Biochemist: The target is an NYN domain-containing protein from Deinococci: MVERVAVFIDGSNLYNGMRDNLTGTRVNLQEFVAQLVCKRHLVRTYYYNAPLTDDYDTERREGQQRFFESLSRIPYVTVRLGRLHRRFDGTLVEKGVDVAIAVESLSLAYENAYDTVLLVSGDGDYVQLVEAIKRKGKHVECAMFRNQSAGVLIEYADVFHPLDDLNWSKILF

The starting nanobody, numbered sequentially along its chain, is: QVQLQESGGGLVQAGGSLRLSCAASGNISDINAMGWYRQAPGKEREFVAAINKKGNAIYADSVKGRFTISRDNAKNTVYLQMNSLKPEDTAVYYCASSSDDYWGQGTQVTVSS

The predicted pose of the binder on its target:
């Protein structure tokens, strides 16, 4: 039987990594996932993000909504939305995305819905999630740019996929 | 407003080399990564290479091992050293920054067989 892979994407983390390392941030999600999953069986891609709030201009909010809608038209992609929360220093952070990733990925491990989880994020806050999934007898892979959250998540995941090594000529745009 | 100026294109025989330059000027404080796209006639633009301020470089598979991108932060200039050129490298090469809104005018690279 071919290995069954479920992909979980922290959308804002991916966006920031691309902005810091590439000349564009628009991603062909189907091609991106295909390069990471390779010859394995894709169960589903779960894409997590938060809608822009009224604090952003209308064009940016509507552009993001069109992007989220376009993702739902890609085979085997599920879009999950949290919400932005403003901290004391005025910065915006996603609320609910980390929890949603953790609950959904762990629940699916319990249901034996996949053999391998591929977590697209450089956030070290996922270490406890990685350990919990491994205790269910599942393989855990992570994908991030080499300059993201160096070392911590890589030490706990079974496989590290440097996004730097992907063929971005097929993915950007 | 950011201005990007490419130079260094030209005609070269297969197996030869060229070096492209792209200088950035204007409001460049929010630019982290700079790099190159190319477009051959009748084809879509494709990513070639990018480099960020820390010197981390990413390459398209078609150019890995032949092209080298480098950066001079003091001059806000990136360079693309293109070695072992092939006729399929023939294209207009565009400099780009991490913002998709900032593109150069392009410089023609023609590789004759």
């Amino acid at each position: 039987m071919v290995e069954r892979v479920a992909v979980f994407i922290d959308g804002s983390n991916l966006y920031n990594g691309m902005r810091d390392n590439l000349t564009g941030t628009r991603v062909n999600l189907q091609e991106f996932v295909a390069q990471l999953v390779c010859k394995r069986h894709l169960v589903r891609t779960y894409y997590y993000n938060a809608p822009l709030t009224d604090d952003y201009d209308t064009e940016r909010r509507e552009g993001q909504q069109r992007f989220f809608e376009s993702l739902s038209r890609i085979p085997y992609v599920t879009v999950r939305l949290g919400r932005l929360h403003r901290r004391f220093d005025g910065t915006l952070v996603e609320k609910g995305v980390d929890v949603a990733i953790a609950v959904e990925s762990l629940s699916l491990a319990y249901e034996n819905a996949y053999d391998t989880v591929l977590l697209v994020s450089g956030d070290g806050d996922y270490v406890q999630l990685v350990e919990a999934i491994k205790r269910k007898g599942k393989h855990v892979e992570c994908a991030m740019f080499r300059n993201q959250s160096a070392g911590v998540l890589i030490e706990y995941a079974d496989v590290f996929h440097p996004l730097d090594d992907l063929n971005w000529s097929k993915i950007l745009f | 407003q950011v201005q990007l100026q490419e130079s260094g294109g030209g005609l070269v025989q297969a197996g030869g080399s060229l070096r492209l330059s792209c200088a950035a000027s204007g409001n460049i404080s929010d630019i982290n990564a700079m790099g190159w796209y190319r477009q051959a006639p009748g084809k879509e633009r494709e990513f070639v290479a990018a480099i960020n301020k820390k010197g981390n470089a990413i390459y398209a598979d078609s150019v890995k091992g032949r092209f080298t991108i480098s950066r001079d932060n003091a001059k806000n200039t990136v360079y693309l050293q293109m070695n072992s050129l092939k006729p399929e490298d023939t294209a207009v090469y565009y400099c780009a920054s991490s913002s998709d809104d900032y593109w150069g005018q392009g410089t023609q690279v023609t590789v004759s067989s």

Structural biologist: Every structure and every effect on binding here is computed rather than measured.

Biochemist: The first trial is Ile58Asn, in the binder's CDR2. What happens?

Structural biologist: It is predicted to weaken binding severely, so Ile58 stays. The isoleucine rests against the target's Asn21, Leu22, Phe145, Asp164 and Trp168, whereas the variant has no reliable placement. Leucine and two aromatic rings make this a greasy patch, probably a poor home for a polar amide.

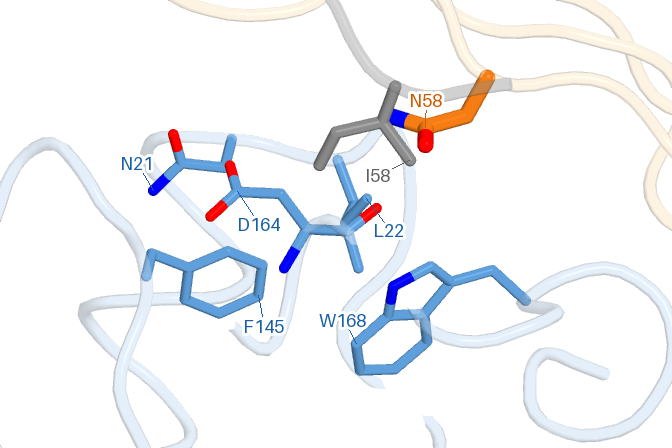
Ile58Asn beside the target's Asn21, Leu22, Phe145, Asp164 and Trp168, with the old side chain gray, the new one orange and target residues blue. Here and below, any dashes link polar atoms that lie close in one sampled model; the description keeps to bonds found in a majority of the models.

Biochemist: What about Lys53Arg, also in CDR2?

Structural biologist: This is predicted to be advantageous, and the variant becomes the best design so far. Both side chains are positive and neither makes lasting contact with the target, so the contacts don't explain the gain.

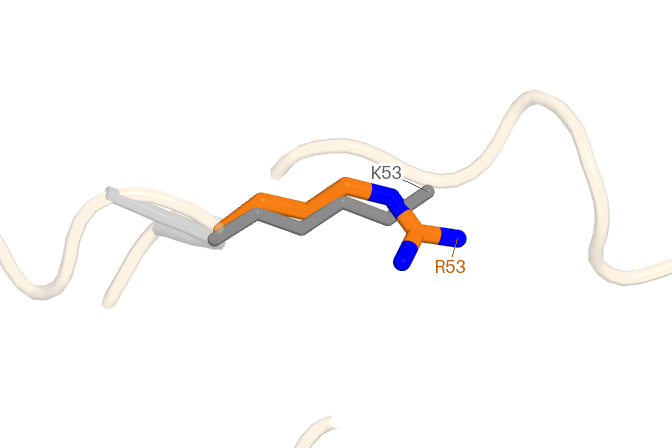
Lys53Arg, with no target residue near enough to draw.

Biochemist: With Arg53 in place, how does Ala33Asn in CDR1 fare?

Structural biologist: It is predicted to be highly damaging and is dropped. The alanine's methyl group nestles against the target's Asn21 and Leu22; with asparagine, the complex cannot be modelled with confidence. A larger, polar group may not fit so close a contact.

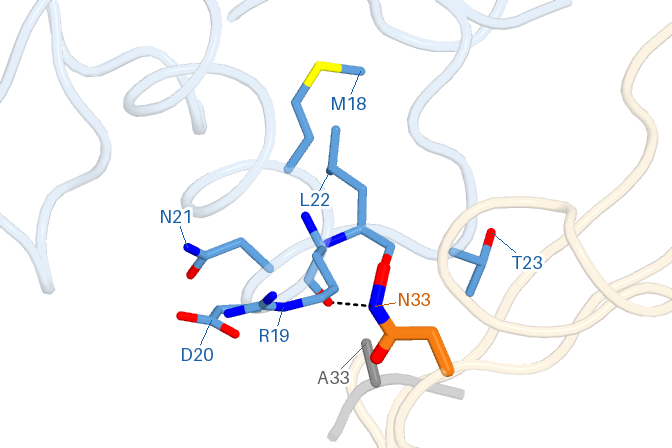
Ala33Asn and the target's stretch from Met18 to Thr23.

Biochemist: And Ala96Leu, in CDR3?

Structural biologist: Binding is predicted to weaken, so Ala96 remains. Both residues lie against the target's Thr23, but with leucine the binder's framework Tyr37 loses its hydrogen bond to that threonine. The extra bulk probably disturbs the neighboring bond.

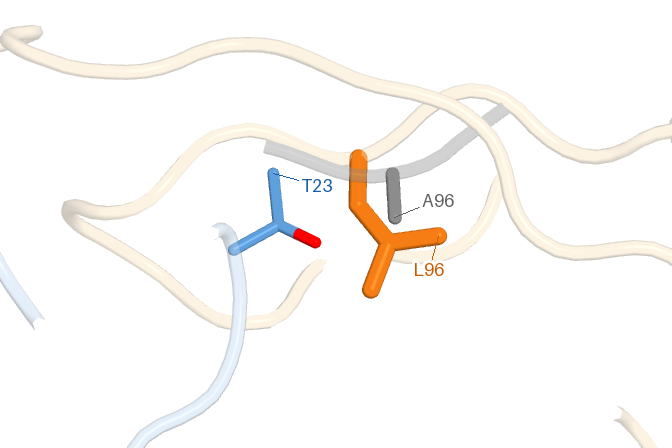
Ala96Leu next to the target's Thr23.

Biochemist: What does Asn32Arg do in CDR1?

Structural biologist: It is predicted to strengthen binding, giving a new best design so far. The asparagine hydrogen-bonds to the target's helical Asp20. Arginine forms a salt bridge there instead and lies against both Asp20 and Arg19. The attraction to Asp20 seems to outweigh having Arg19's positive charge nearby.

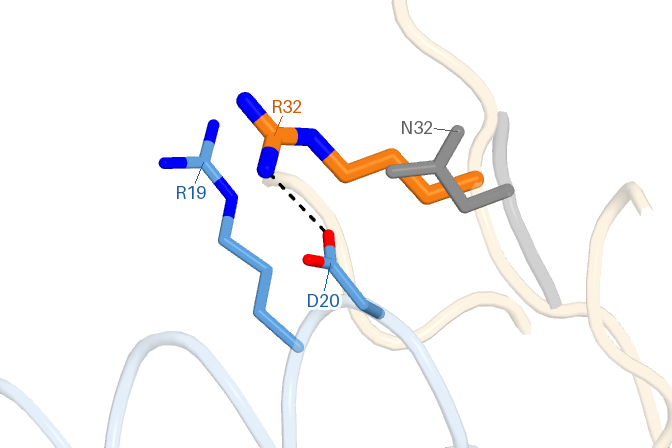
Asn32Arg with the target's Arg19 and Asp20.

Biochemist: Keeping Arg32, what comes of Gly35His in CDR1?

Structural biologist: A large loss of binding is predicted, and the change is discarded. Gly35 only grazes the target's Thr23, yet the histidine variant finds no dependable binding position. The absence of a side chain may be what leaves room for the target's loop.

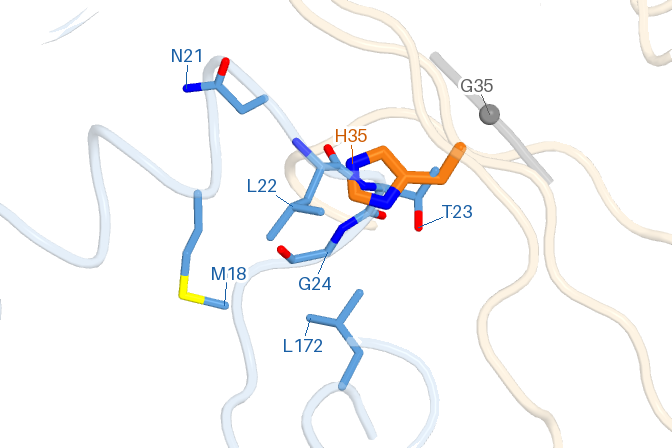
Gly35His laid onto the earlier design's pose, near the target's Leu22, Thr23, Gly24 and Leu172.

Biochemist: The next trial combines Ile28Thr in CDR1, Lys54Gly in CDR2, and Ser99Gly and Asp100Asn in CDR3. What is the result?

Structural biologist: Together they are predicted to be advantageous, and all four enter the best design so far. Binder positions 28 and 54 have no steady hold on the target before or after. Ser99 and Asp100 have none either, but Gly99 and Asn100 both form backbone-to-backbone hydrogen bonds with the target's Thr23, and Asn100 adds side-chain bonding and packing there. The binder's Tyr37 trades its packing on Thr23 for a hydrogen bond to the target's Gly24 backbone. Glycine's flexibility may let CDR3 settle along this loop, though no single change can take the credit.

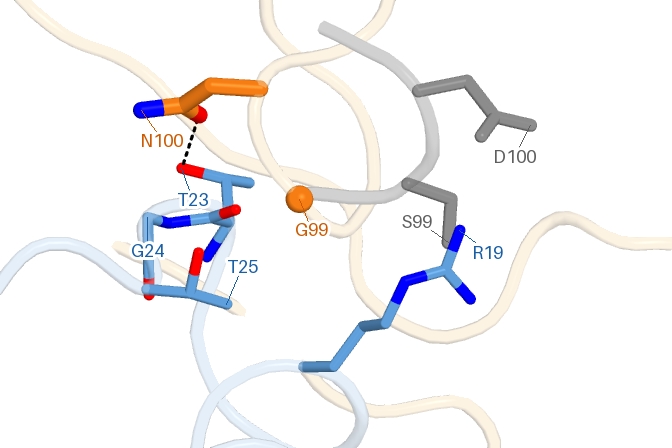
Asp100Asn and Ser99Gly, with the old binder laid onto the new pose, beside the target's Arg19, Thr23, Gly24 and Thr25.

Biochemist: How about Gly35Leu, Ala50Thr, Ser97Leu and Gly99Trp, spread over all three CDRs?

Structural biologist: The set is predicted to weaken binding sharply and is left behind. Beforehand, the binder's Ala50 sits against the target's Leu22, while Gly35 and Ser97 brush Thr23 and Gly99 bonds to its backbone. Afterward, no trustworthy complex emerges. Every change adds bulk around the same target loop, so crowding is plausible, but the blame cannot be divided.

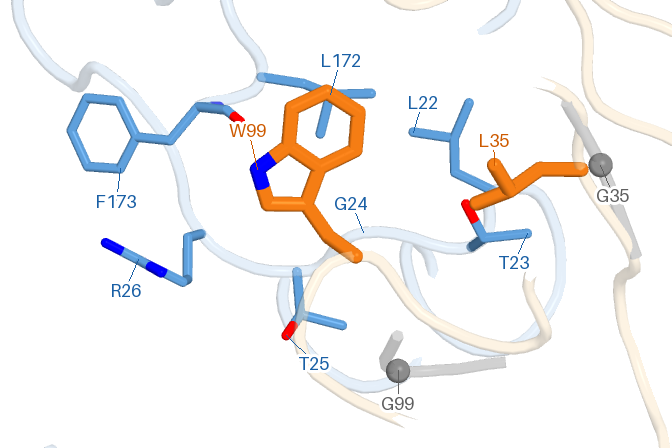
Gly99Trp and Gly35Leu laid onto the earlier design's pose, with the target's Leu22 to Arg26, Leu172 and Phe173.

Biochemist: And Arg32His with Asn52Pro and Asn56Tyr in CDR2, plus Ala96Tyr?

Structural biologist: That combination is predicted to be damaging, so it is not kept. His32 offers the target's Asp20 a hydrogen bond in place of the salt bridge. Pro52 still touches the target's Asn21 but loses Asn52's hydrogen bond to it. Tyr56 leans on the target's Arg146, giving up Asn56's hydrogen bond to Asp164. Tyr96 stays against Thr23, but the backbone bonds from the binder's Gly99 and Asn100 vanish, as does Tyr37's bond to Gly24. Some new contacts appear, including one from the binder's Gly54 to the target's Asn147, yet they apparently don't repay the polar losses.

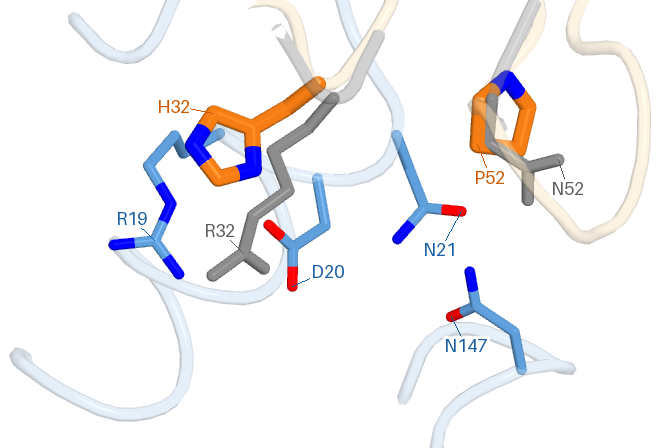
Arg32His and Asn52Pro with the target's Arg19, Asp20, Asn21 and Asn147.

Biochemist: What happens with Ala50Val, Ser97Thr, Ser98Glu and Gly99Trp?

Structural biologist: Much weaker binding is predicted, and none of them is carried forward. The binder's Ser98 had been resting on the target's Arg19, so glutamate might seem a natural partner, but the variant's placement is too uncertain to read contacts from. Larger residues beside the target's Leu22 and Thr23 may again be the trouble.

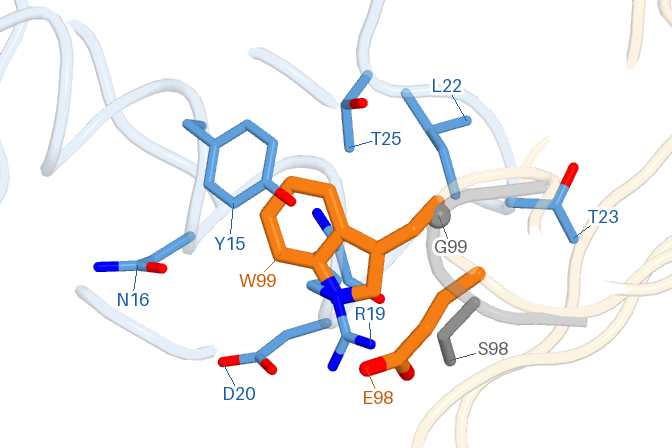
Gly99Trp and Ser98Glu laid onto the earlier design's pose, near the target's Arg19, Asp20, Leu22 and Thr23.

Biochemist: What about Ala57Gly, in CDR2?

Structural biologist: It is predicted to be tolerated, with no clear gain, so Ala57 stays. Neither residue engages the target steadily, which is probably why removing the methyl group matters little.

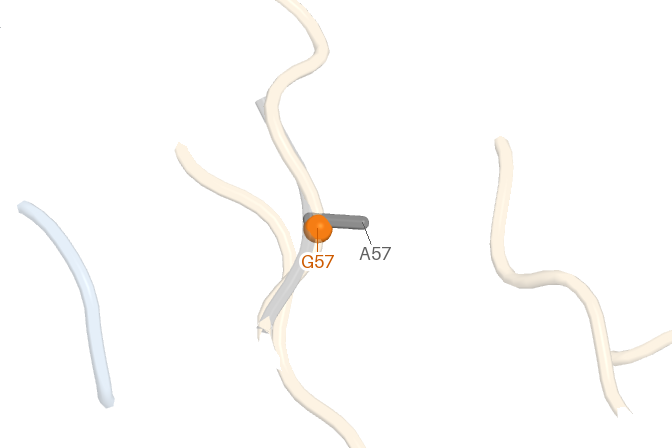
Ala57Gly, with no target residue close enough to show.

Biochemist: How do Arg32Leu, Ile58Tyr, Ser97Asp and Ser98Thr fare together?

Structural biologist: They are predicted to be very damaging and are set aside. Leu32 touches the target's Asp20 but cannot form a salt bridge. Tyr58 gains hydrogen bonds to the target's Asn21 and Asp164 while losing the isoleucine's contact with Phe145 and Trp168. Binder positions 97 and 98 keep similar contacts, but Phe47 comes away from the target's Leu22, and Ala96 from Thr23. The new hydrogen bonds seem poor compensation for the lost packing and charge pairing.

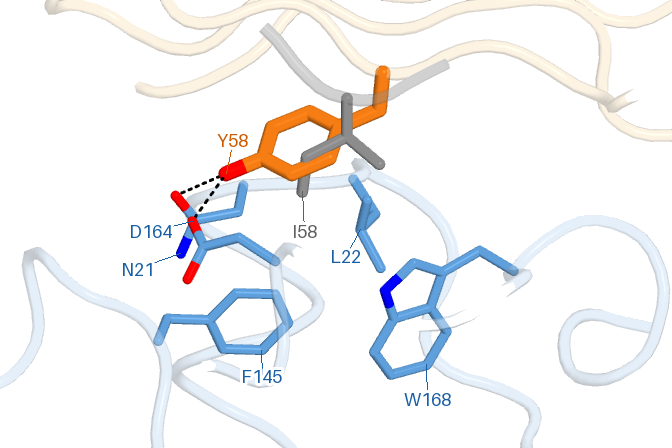
Ile58Tyr among the target's Asn21, Leu22, Phe145, Asp164 and Trp168.

Biochemist: And Arg32Glu, Ser97Asn, Ser98Asp and Gly99Asn?

Structural biologist: These are predicted to weaken binding greatly, leaving the best design so far unchanged. No convincing complex is modelled. Glu32 would put a negative charge where arginine pairs with the target's Asp20, and Asn99 could hinder the backbone's approach to Thr23. Either might contribute, but this trial isolates neither.

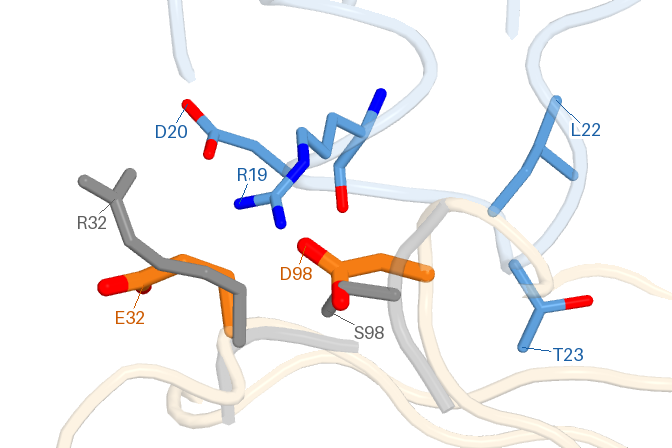
Ser98Asp and Arg32Glu laid onto the earlier design's pose, with the target's Arg19, Asp20, Leu22 and Thr23.

Biochemist: What does Asp101Glu do in CDR3?

Structural biologist: Predicted binding is about the same, and Asp101 is retained. The aspartate forms a salt bridge with the target's Arg19, whereas the longer glutamate only skims Arg19 and Arg60. That bridge may contribute little, or a negative charge nearby may be enough.

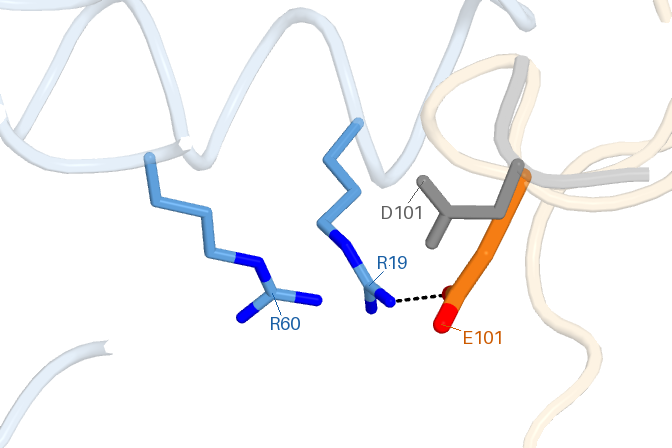
Asp101Glu with the target's Arg19 and Arg60.

Biochemist: What about Gly35Glu?

Structural biologist: It is predicted to be severely damaging, so Gly35 stays. In place of glycine's light touch on the target's Thr23, there is no credible binding arrangement. Histidine, glutamate and, among other changes, leucine all fare badly here despite their different chemistry, which suggests a lack of space.

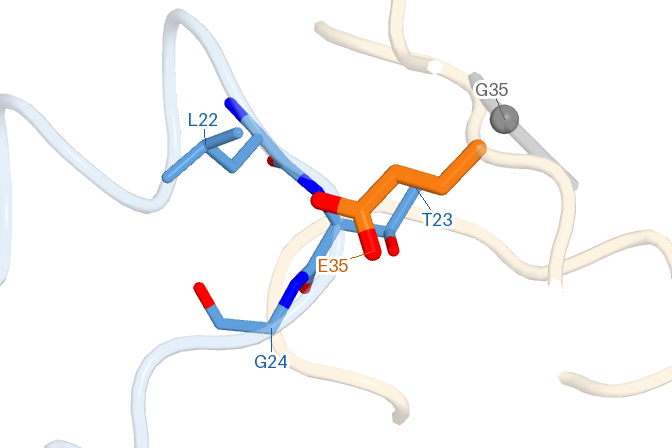
Gly35Glu laid onto the earlier design's pose, beside the target's Leu22, Thr23 and Gly24.

Biochemist: Which design comes out best overall?

Structural biologist: The one carrying Ile28Thr, Asn32Arg, Lys53Arg, Lys54Gly, Ser99Gly and Asp100Asn. It has a confidently modelled interface and is predicted to bind far more strongly than the start: QVQLQESGGGLVQAGGSLRLSCAASGNTSDIRAMGWYRQAPGKEREFVAAINRGGNAIYADSVKGRFTISRDNAKNTVYLQMNSLKPEDTAVYYCASSGNDYWGQGTQVTVSS

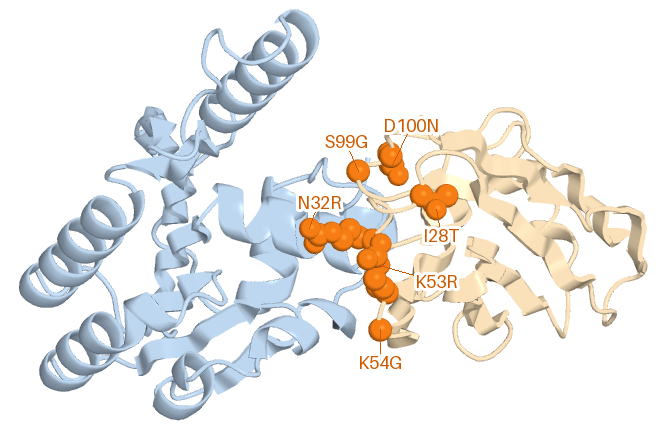
The whole final complex, with the target pale blue, the binder pale orange and side chains that differ from the start as orange spheres.

Biochemist: So what does this target want from a binder?

Structural biologist: The predictions favor a close fit around the target's Arg19 to Gly24. That means arginine at binder position 32 for Asp20, and small residues near Leu22 and Thr23: Ala33, Gly35, Ala96 and, on weaker evidence, Ala50. The binder's Tyr37, Gly99 and Asn100 supply hydrogen bonds to that loop, though the last two are only tested in combinations.

They also favor hydrophobic Ile58 against the target's Leu22, Phe145 and Trp168, alongside framework Phe47 on Leu22, Trp168 and Leu172. The binder's Asn52, Asn56 and Asp61 add hydrogen bonds to Asn21, Asp164 and Asn167, respectively, although their individual worth is untested. Binder positions 57 and 101 accept conservative changes. What the predictions disfavor is added bulk around the target's loop, a polar residue at binder position 58, and combinations that give up the salt bridge to Asp20.